# Substitutions in a minibinder against a Methylobacteriaceae nuclease

The target is a nuclease from Methylobacteriaceae.

Target sequence: MRIGCVLVLTGLTVPSGAGALDAPADVVAFAGAARHHIGERVTLDHCHLVYANEDEITCIGLSPQDADGTVRAAGKLLIRVAAAETRGRTRALAMCAGGGLGEDCEVSVSGEVFDASRSFGLGEAQLMGLREATICWPD

Starting binder sequence: QNAKYFKFDYDKDWEKYSKYMTDDELLLLNELLEKGYNVYLNVYYDKKGNVVIAVVIPYKKKQ

Predicted structure:
Amino acid sequence: MRIGCVLVLTGLTVPSGAGALDAPADVVAFAGAARHHIGERVTLDHCHLVYANEDEITCIGLSPQDADGTVRAAGKLLIRVAAAETRGRTRALAMCAGGGLGEDCEVSVSGEVFDASRSFGLGEAQLMGLREATICWPD
Amino acid sequence: QNAKYFKFDYDKDWEKYSKYMTDDELLLLNELLEKGYNVYLNVYYDKKGNVVIAVVIPYKKKQ
């Protein structure tokens, strides 16, 4: 029994605890707090897949337009797709590997929060990510 | 199309693109460059050719 994004409702029903994830989380709202949730499995909405390679996918959140019409990347997470999610990885590589900000690459992602910083020689919490991730596509 | 993906070259690209990055993106960019990593940008343009947003893409291999 598989009902795409509907079955991933646990992210939408996460109990309000300390207030860090009180509402359905999106990448913009979560990215700044991700370092406090290492090891937790989360579901995040409005993830814009803007780059993909064989190792990981880059997800950003987009802020609303400023008064001057500027839209900004307001959060960033690396997405490492679970090995079993071969179709999702293939689709991301085919459609989201550096093209435009298309609606076909605005997704929900579920995964375990981890600190990707050391993969790039960075200090702690400078580049957060989701691992063992699954992607819920907007079809 | 309204997007370009290219390797960041500080001497050519900083003045043009840094103002379309948030402070967090700028910190990430500078840290990666200081560590000697290549950095790529994914840059999105409007229909007039104006930059809309510049996204820092980390790349694991060093220069």

Nothing here has been measured in the laboratory: all structures and effects on binding are computed predictions.

1. What does Y37I do to the starting binder, the first parent? It is predicted to destabilize the complex severely. Tyr37, on the binder's second strand, rests against target Phe120 and hydrogen-bonds to its backbone. Isoleucine has neither the ring nor the hydroxyl, and the mutant cannot be placed reliably on the target.

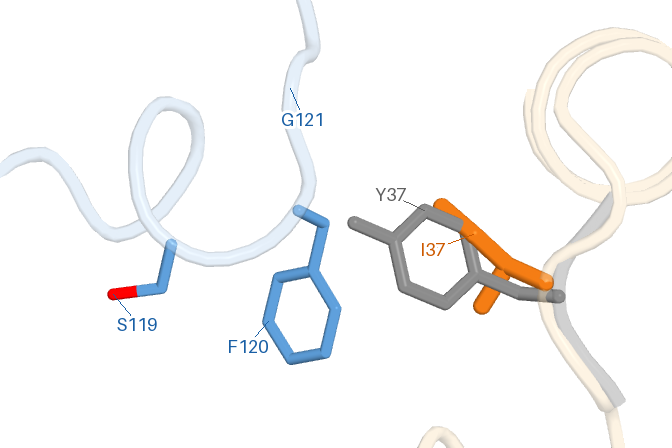
Y37I beside target Ser119, Phe120 and Gly121, with the old side chain gray, the new one orange and target residues blue. Only one of the repeated predictions is pictured each time, with dashes for its possible hydrogen bonds; a bond that most other predictions lack is treated as absent in the text.

2. How does Y37L fare at the same position? Again, a large destabilization is predicted, and the binding pose is uncertain. Leucine branches differently from isoleucine yet also fails, suggesting that hydrophobicity alone is not enough beside target Phe120.

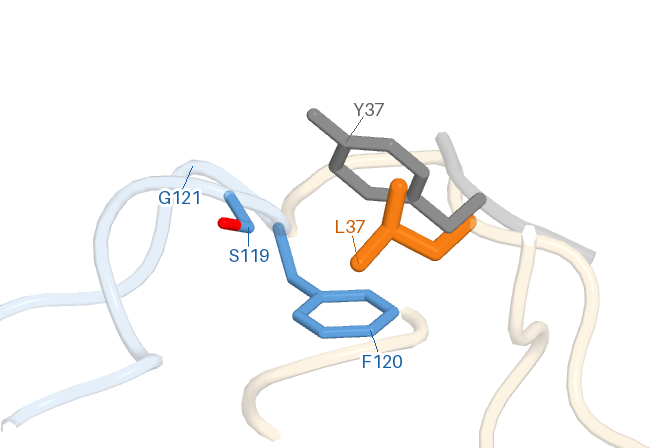
Y37L, laid onto the parent's pose, near target Ser119, Phe120 and Gly121.

3. What follows from L27A, in the binder's second helix? Predicted stability is about the same, and the parent is kept. Leu27 only grazes target Gln126, so little seems lost when alanine makes no lasting contact. Binder Glu31 now meets target Leu122.

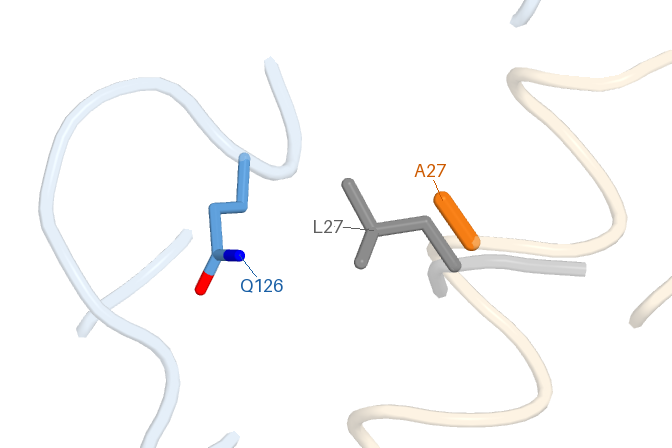
L27A near target Gln126.

4. What is the effect of K60R, on the binder's third strand? It is predicted to stabilize the complex, and this mutant becomes the parent. Like lysine, arginine forms a salt bridge with target Glu56, touches Phe120 and lies near the like-charged Arg80. It also reaches target Asp55, while binder Tyr37 gains contact with target Gly121. Its broader charged group may suit this acidic loop.

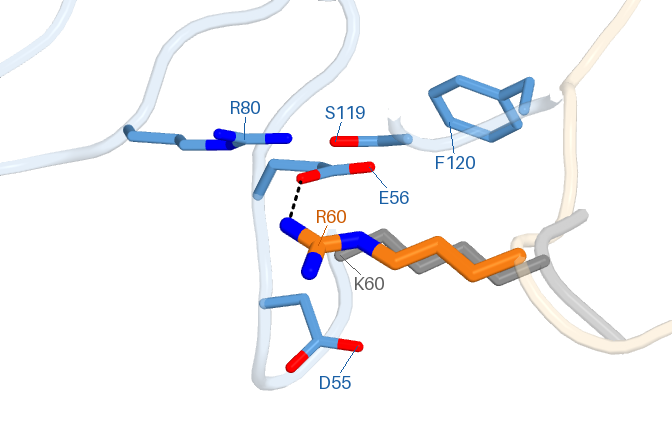
K60R among target Asp55, Glu56, Arg80 and Phe120.

5. How does the neighboring pair P58L/Y59H behave? The mutant is predicted to destabilize the complex. Leu58 keeps proline's contacts with target Phe120 and Leu127, and His59 hydrogen-bonds to target Tyr51, whereas Tyr59 only brushes Phe120. However, binder Tyr5 and Tyr37 lose hydrogen bonds to target Tyr51 and Gly121, and binder Leu32 leaves Phe120. Neither substitution can be blamed separately.

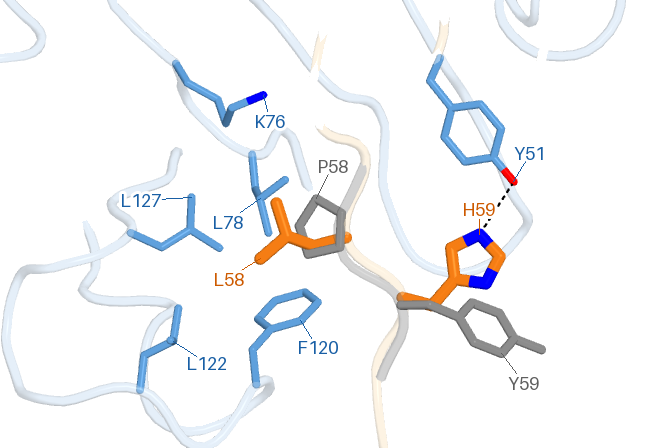
P58L/Y59H with target Tyr51, Phe120 and Leu127.

6. What happens with Y5L, on the binder's first strand? Little change in stability is predicted, so the parent stays. Leucine still lies against target Tyr51 but cannot make tyrosine's hydrogen bond to it, which suggests that the bond is dispensable. Binder Ile53 also loses contact with target Arg72 and Ala73.

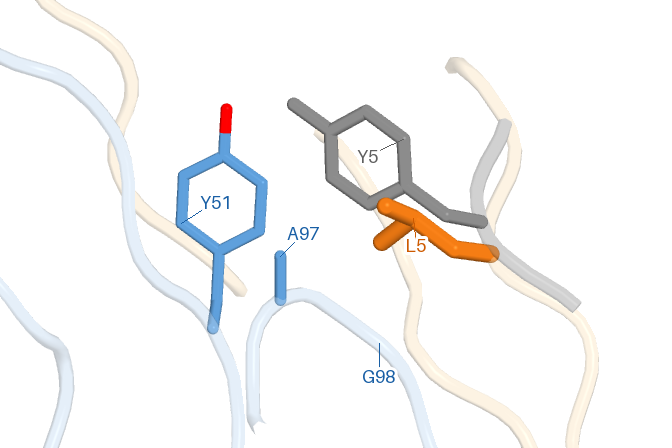
Y5L near target Tyr51, Ala97 and Gly98.

7. What does T22Y do in a binder loop? The prediction is a less stable complex. Threonine sits against target Arg72, while tyrosine lies along Ala73, Ala74 and Gly75 instead. The bulky ring may fit this target loop less well, though the contacts give no clear reason.

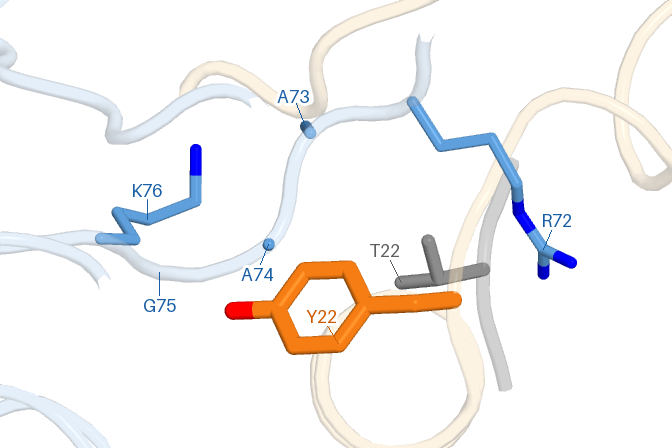
T22Y along target Arg72 to Lys76.

8. What comes of N42T/I57E, on the binder's second and third strands? Together they are predicted to destabilize the complex greatly, leaving no dependable pose. In the parent, Asn42 hydrogen-bonds to the backbone of target Val50 and Ala97, and Ile57 covers target Tyr51 and Thr58. Threonine may be too short for those bonds, and burying glutamate's charge may be costly, but the two effects are not separated.

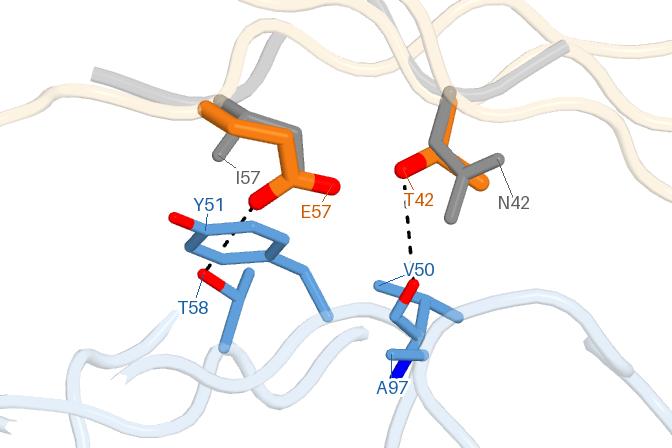
N42T/I57E with target Val50, Tyr51, Thr58 and Ala97.

9. How does Y5M compare with the parent? Methionine is predicted to destabilize the complex. It touches target Tyr51 without the hydrogen bond, and binder Tyr37 loses contact with target Gly121. Leucine gives up the same bond harmlessly, so methionine's shape or flexibility is a likelier cause.

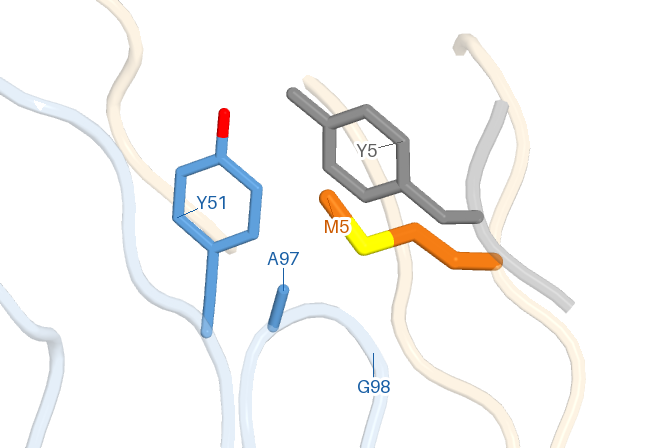
Y5M near target Tyr51, Ala97 and Gly98.

10. What does E25D do in the binder's second helix? The shorter acid is predicted to stabilize the complex and is carried forward. Both side chains form a salt bridge with target Lys76, but aspartate may give up less freedom in doing so. Binder Arg60 gains a salt bridge with target Asp55, and target Ala73 trades contact with binder Ile53 for binder Thr22.

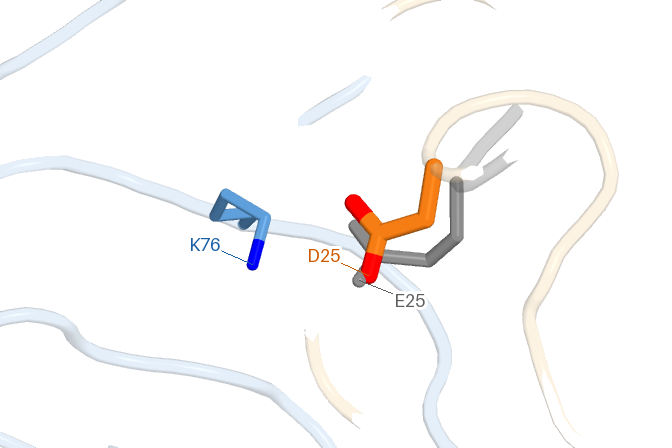
E25D beside target Lys76.

11. What about K19L, in the binder's first helix? Destabilization is predicted. Neither residue stays in touch with the target, and binder Lys35 gains a hydrogen bond to the backbone of target Gly121. The contacts do not explain this result.

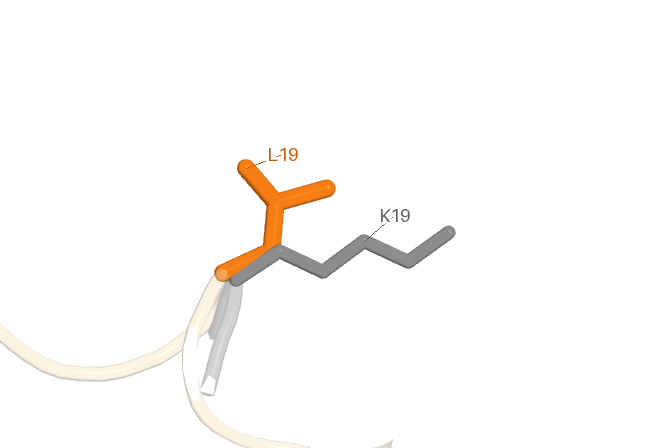
K19L, with no target residue close enough to be drawn.

12. How does A3H/L28F, in the binder's first strand and second helix, turn out? It is predicted to destabilize the complex. His3 presses on target Gly98 and Gly99, which alanine hardly reaches, and hydrogen-bonds to the Gly98 backbone. Binder residue 28 moves from target Lys76 to Leu122 and Leu127. Meanwhile, binder Tyr5 loses its hydrogen bond to target Tyr51, and binder Lys35 leaves target Gly121. Either larger side chain could be disturbing the fit.

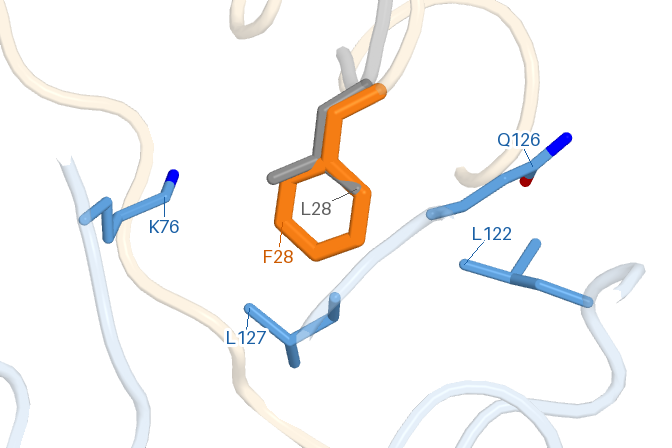
L28F among target Lys76, Leu122, Gln126 and Leu127.

13. What is the result of L32A, further along that helix? The complex is predicted to be destabilized. Leucine nestles against target Phe120 and Leu122, whereas alanine only skims Leu122. Binder Leu28 shifts onto Leu122 and binder Glu31 onto target Gly123, apparently without making up for the lost hydrophobic packing.

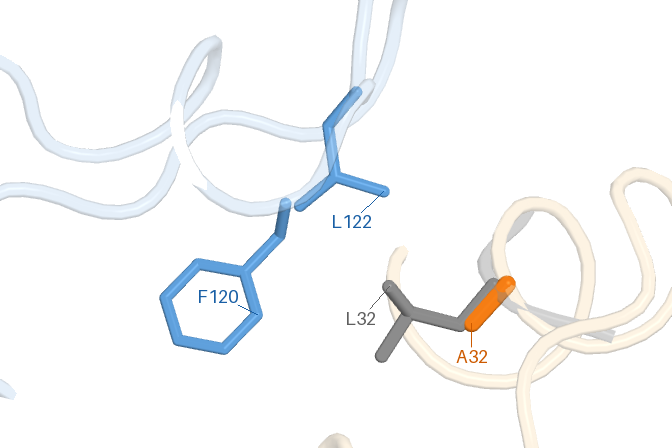
L32A beside target Phe120 and Leu122.

14. What does Y5L/Y59G do? The pair is predicted to stabilize the complex, and both substitutions enter the parent. Leu5 gives up the hydrogen bond to target Tyr51 but lies against Tyr51, Gly98 and Gly99, while Gly59 makes only glancing contacts. The pose shifts: binder Tyr40 meets target Tyr51, binder Val52 meets target Thr70, and binder Tyr37 hydrogen-bonds to the backbone of target Ser119, although some contacts with target Val50 go. Since Y5L alone is neutral in an earlier parent, the gain may come from removing bulk at position 59 or from the combination.

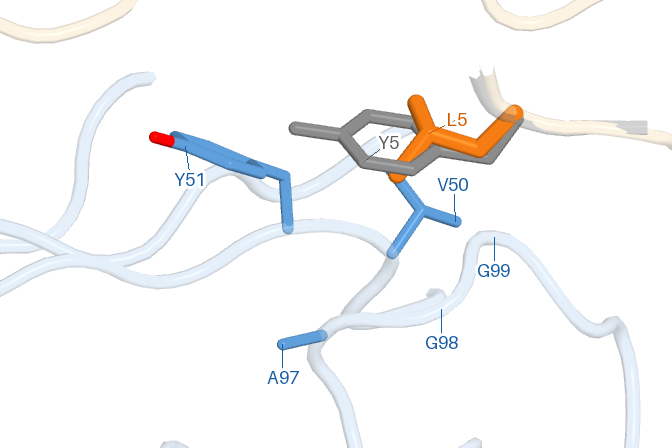
Y5L near target Tyr51, Gly98 and Gly99, with the old binder laid onto the new pose.

15. How does I53Q fare on the binder's third strand? Stabilization is predicted, making this mutant the parent. Isoleucine touches target Val71, Arg72 and Ala73. Glutamine keeps the latter two and hydrogen-bonds to the Ala73 backbone, plausibly satisfying an exposed polar group in the loop. New contacts also join binder Leu28, Tyr44 and Lys47 to target Leu127, Ala73 and Gly69, respectively.

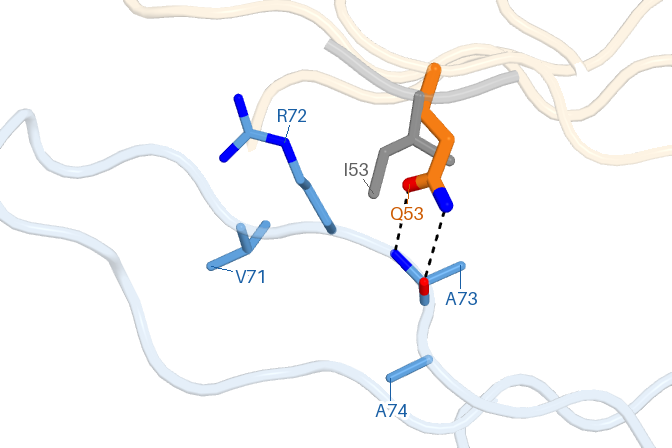
I53Q beside target Val71, Arg72, Ala73 and Ala74.

16. What happens with Y37F? Predicted stability hardly moves, and the parent keeps tyrosine. Phenylalanine loses the hydrogen bond to target Ser119 but stays against Phe120. Given the earlier isoleucine and leucine mutants, the aromatic ring appears to matter much more than the hydroxyl.

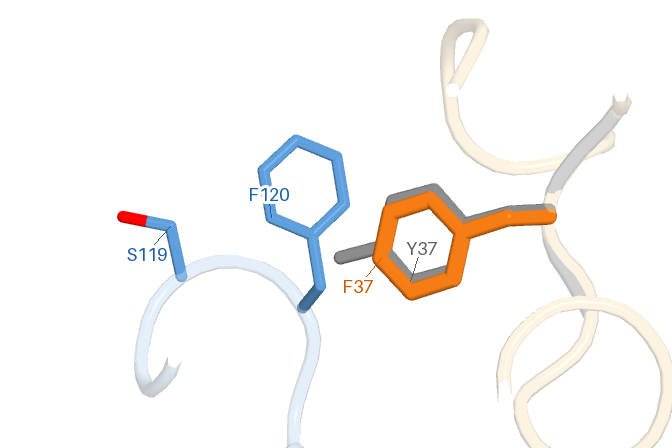
Y37F beside target Ser119 and Phe120.

17. What is the effect of Q53L? It is predicted to destabilize the complex sharply. Leucine touches only target Ala73, losing both the backbone hydrogen bond and the Arg72 contact. Binder Leu5, Leu28 and Glu31 also lose interactions with target Tyr51, Leu127 and Gln126, respectively. Glutamine outranks both aliphatic residues tried here, which points to its amide.

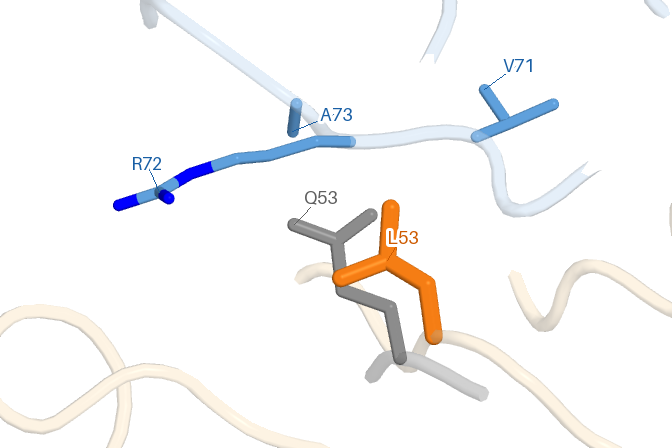
Q53L beside target Val71, Arg72 and Ala73.

18. What does V52Y do next door? It is predicted to leave stability about the same and is not kept. Valine touches target Thr70 and Arg72, while tyrosine touches Thr70 and Val71 and hydrogen-bonds to the Val71 backbone. Binder Lys47 leaves target Gly69, so gains and losses may cancel.

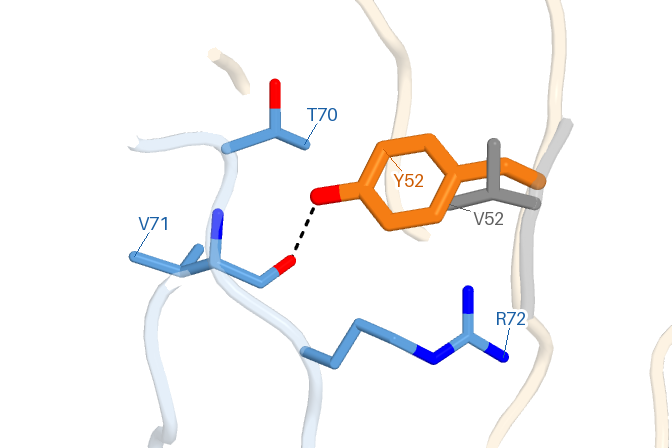
V52Y near target Thr70, Val71 and Arg72.

19. How does Y40F/Y44F, on the binder's second strand, behave? No clear change in stability is predicted, and the parent stands. Phe40 still meets target Tyr51. Phe44 keeps target Leu62, Ala73 and Leu101 and adds Ile60, Val71 and Arg72, while binder Lys47 loses target Gly69. Neither hydroxyl seems necessary.

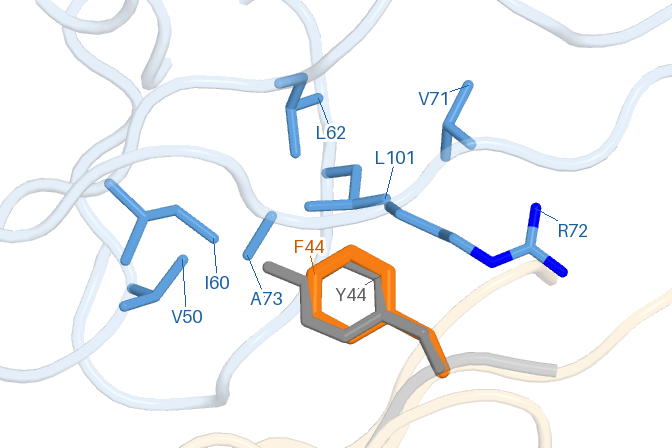
Y44F among target Ile60, Leu62, Val71, Arg72, Ala73 and Leu101.

The best design in the series carries Y5L/E25D/I53Q/Y59G/K60R. Its interface is modelled with confidence, and its complex is predicted to be far more stable than that of the starting binder.

Final binder sequence: QNAKLFKFDYDKDWEKYSKYMTDDDLLLLNELLEKGYNVYLNVYYDKKGNVVQAVVIPGRKKQ

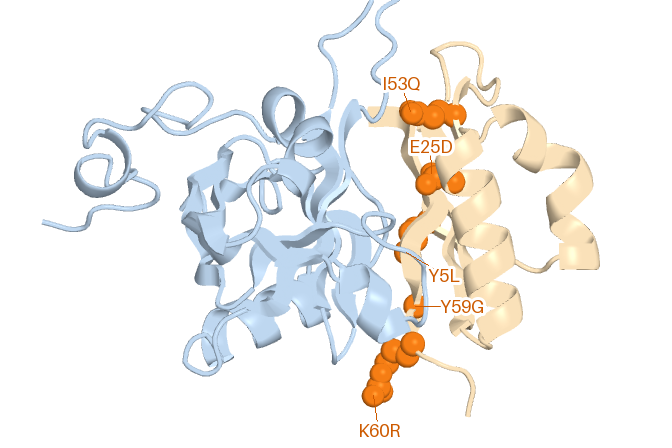
The whole final complex, with the target pale blue, the binder pale orange and side chains that differ from the start as orange spheres.

What does this target want from a binder? The predictions favor hydrophobic cover around target Phe120 and Leu122, with an aromatic ring at binder position 37 and leucine rather than alanine at 32. They also favor specific polar partners: glutamine at 53 for the backbone of target Ala73, aspartate at 25 for target Lys76, and arginine at 60 for the acidic loop around target Asp55. In the best design, binder Leu5, Tyr40 and Ile57 gather around target Tyr51, with Leu5 favored in company with Gly59. Tyrosine and phenylalanine serve about equally at binder positions 37, 40 and 44, and positions 27 and 52 tolerate the changes tried.

The predictions argue most strongly against isoleucine or leucine at 37, leucine at 53 and the pair N42T/I57E. They also disfavor Y5M, K19L, T22Y, L32A, P58L/Y59H and A3H/L28F. Several of these make new contacts, so an added contact alone is a poor guide to predicted stability.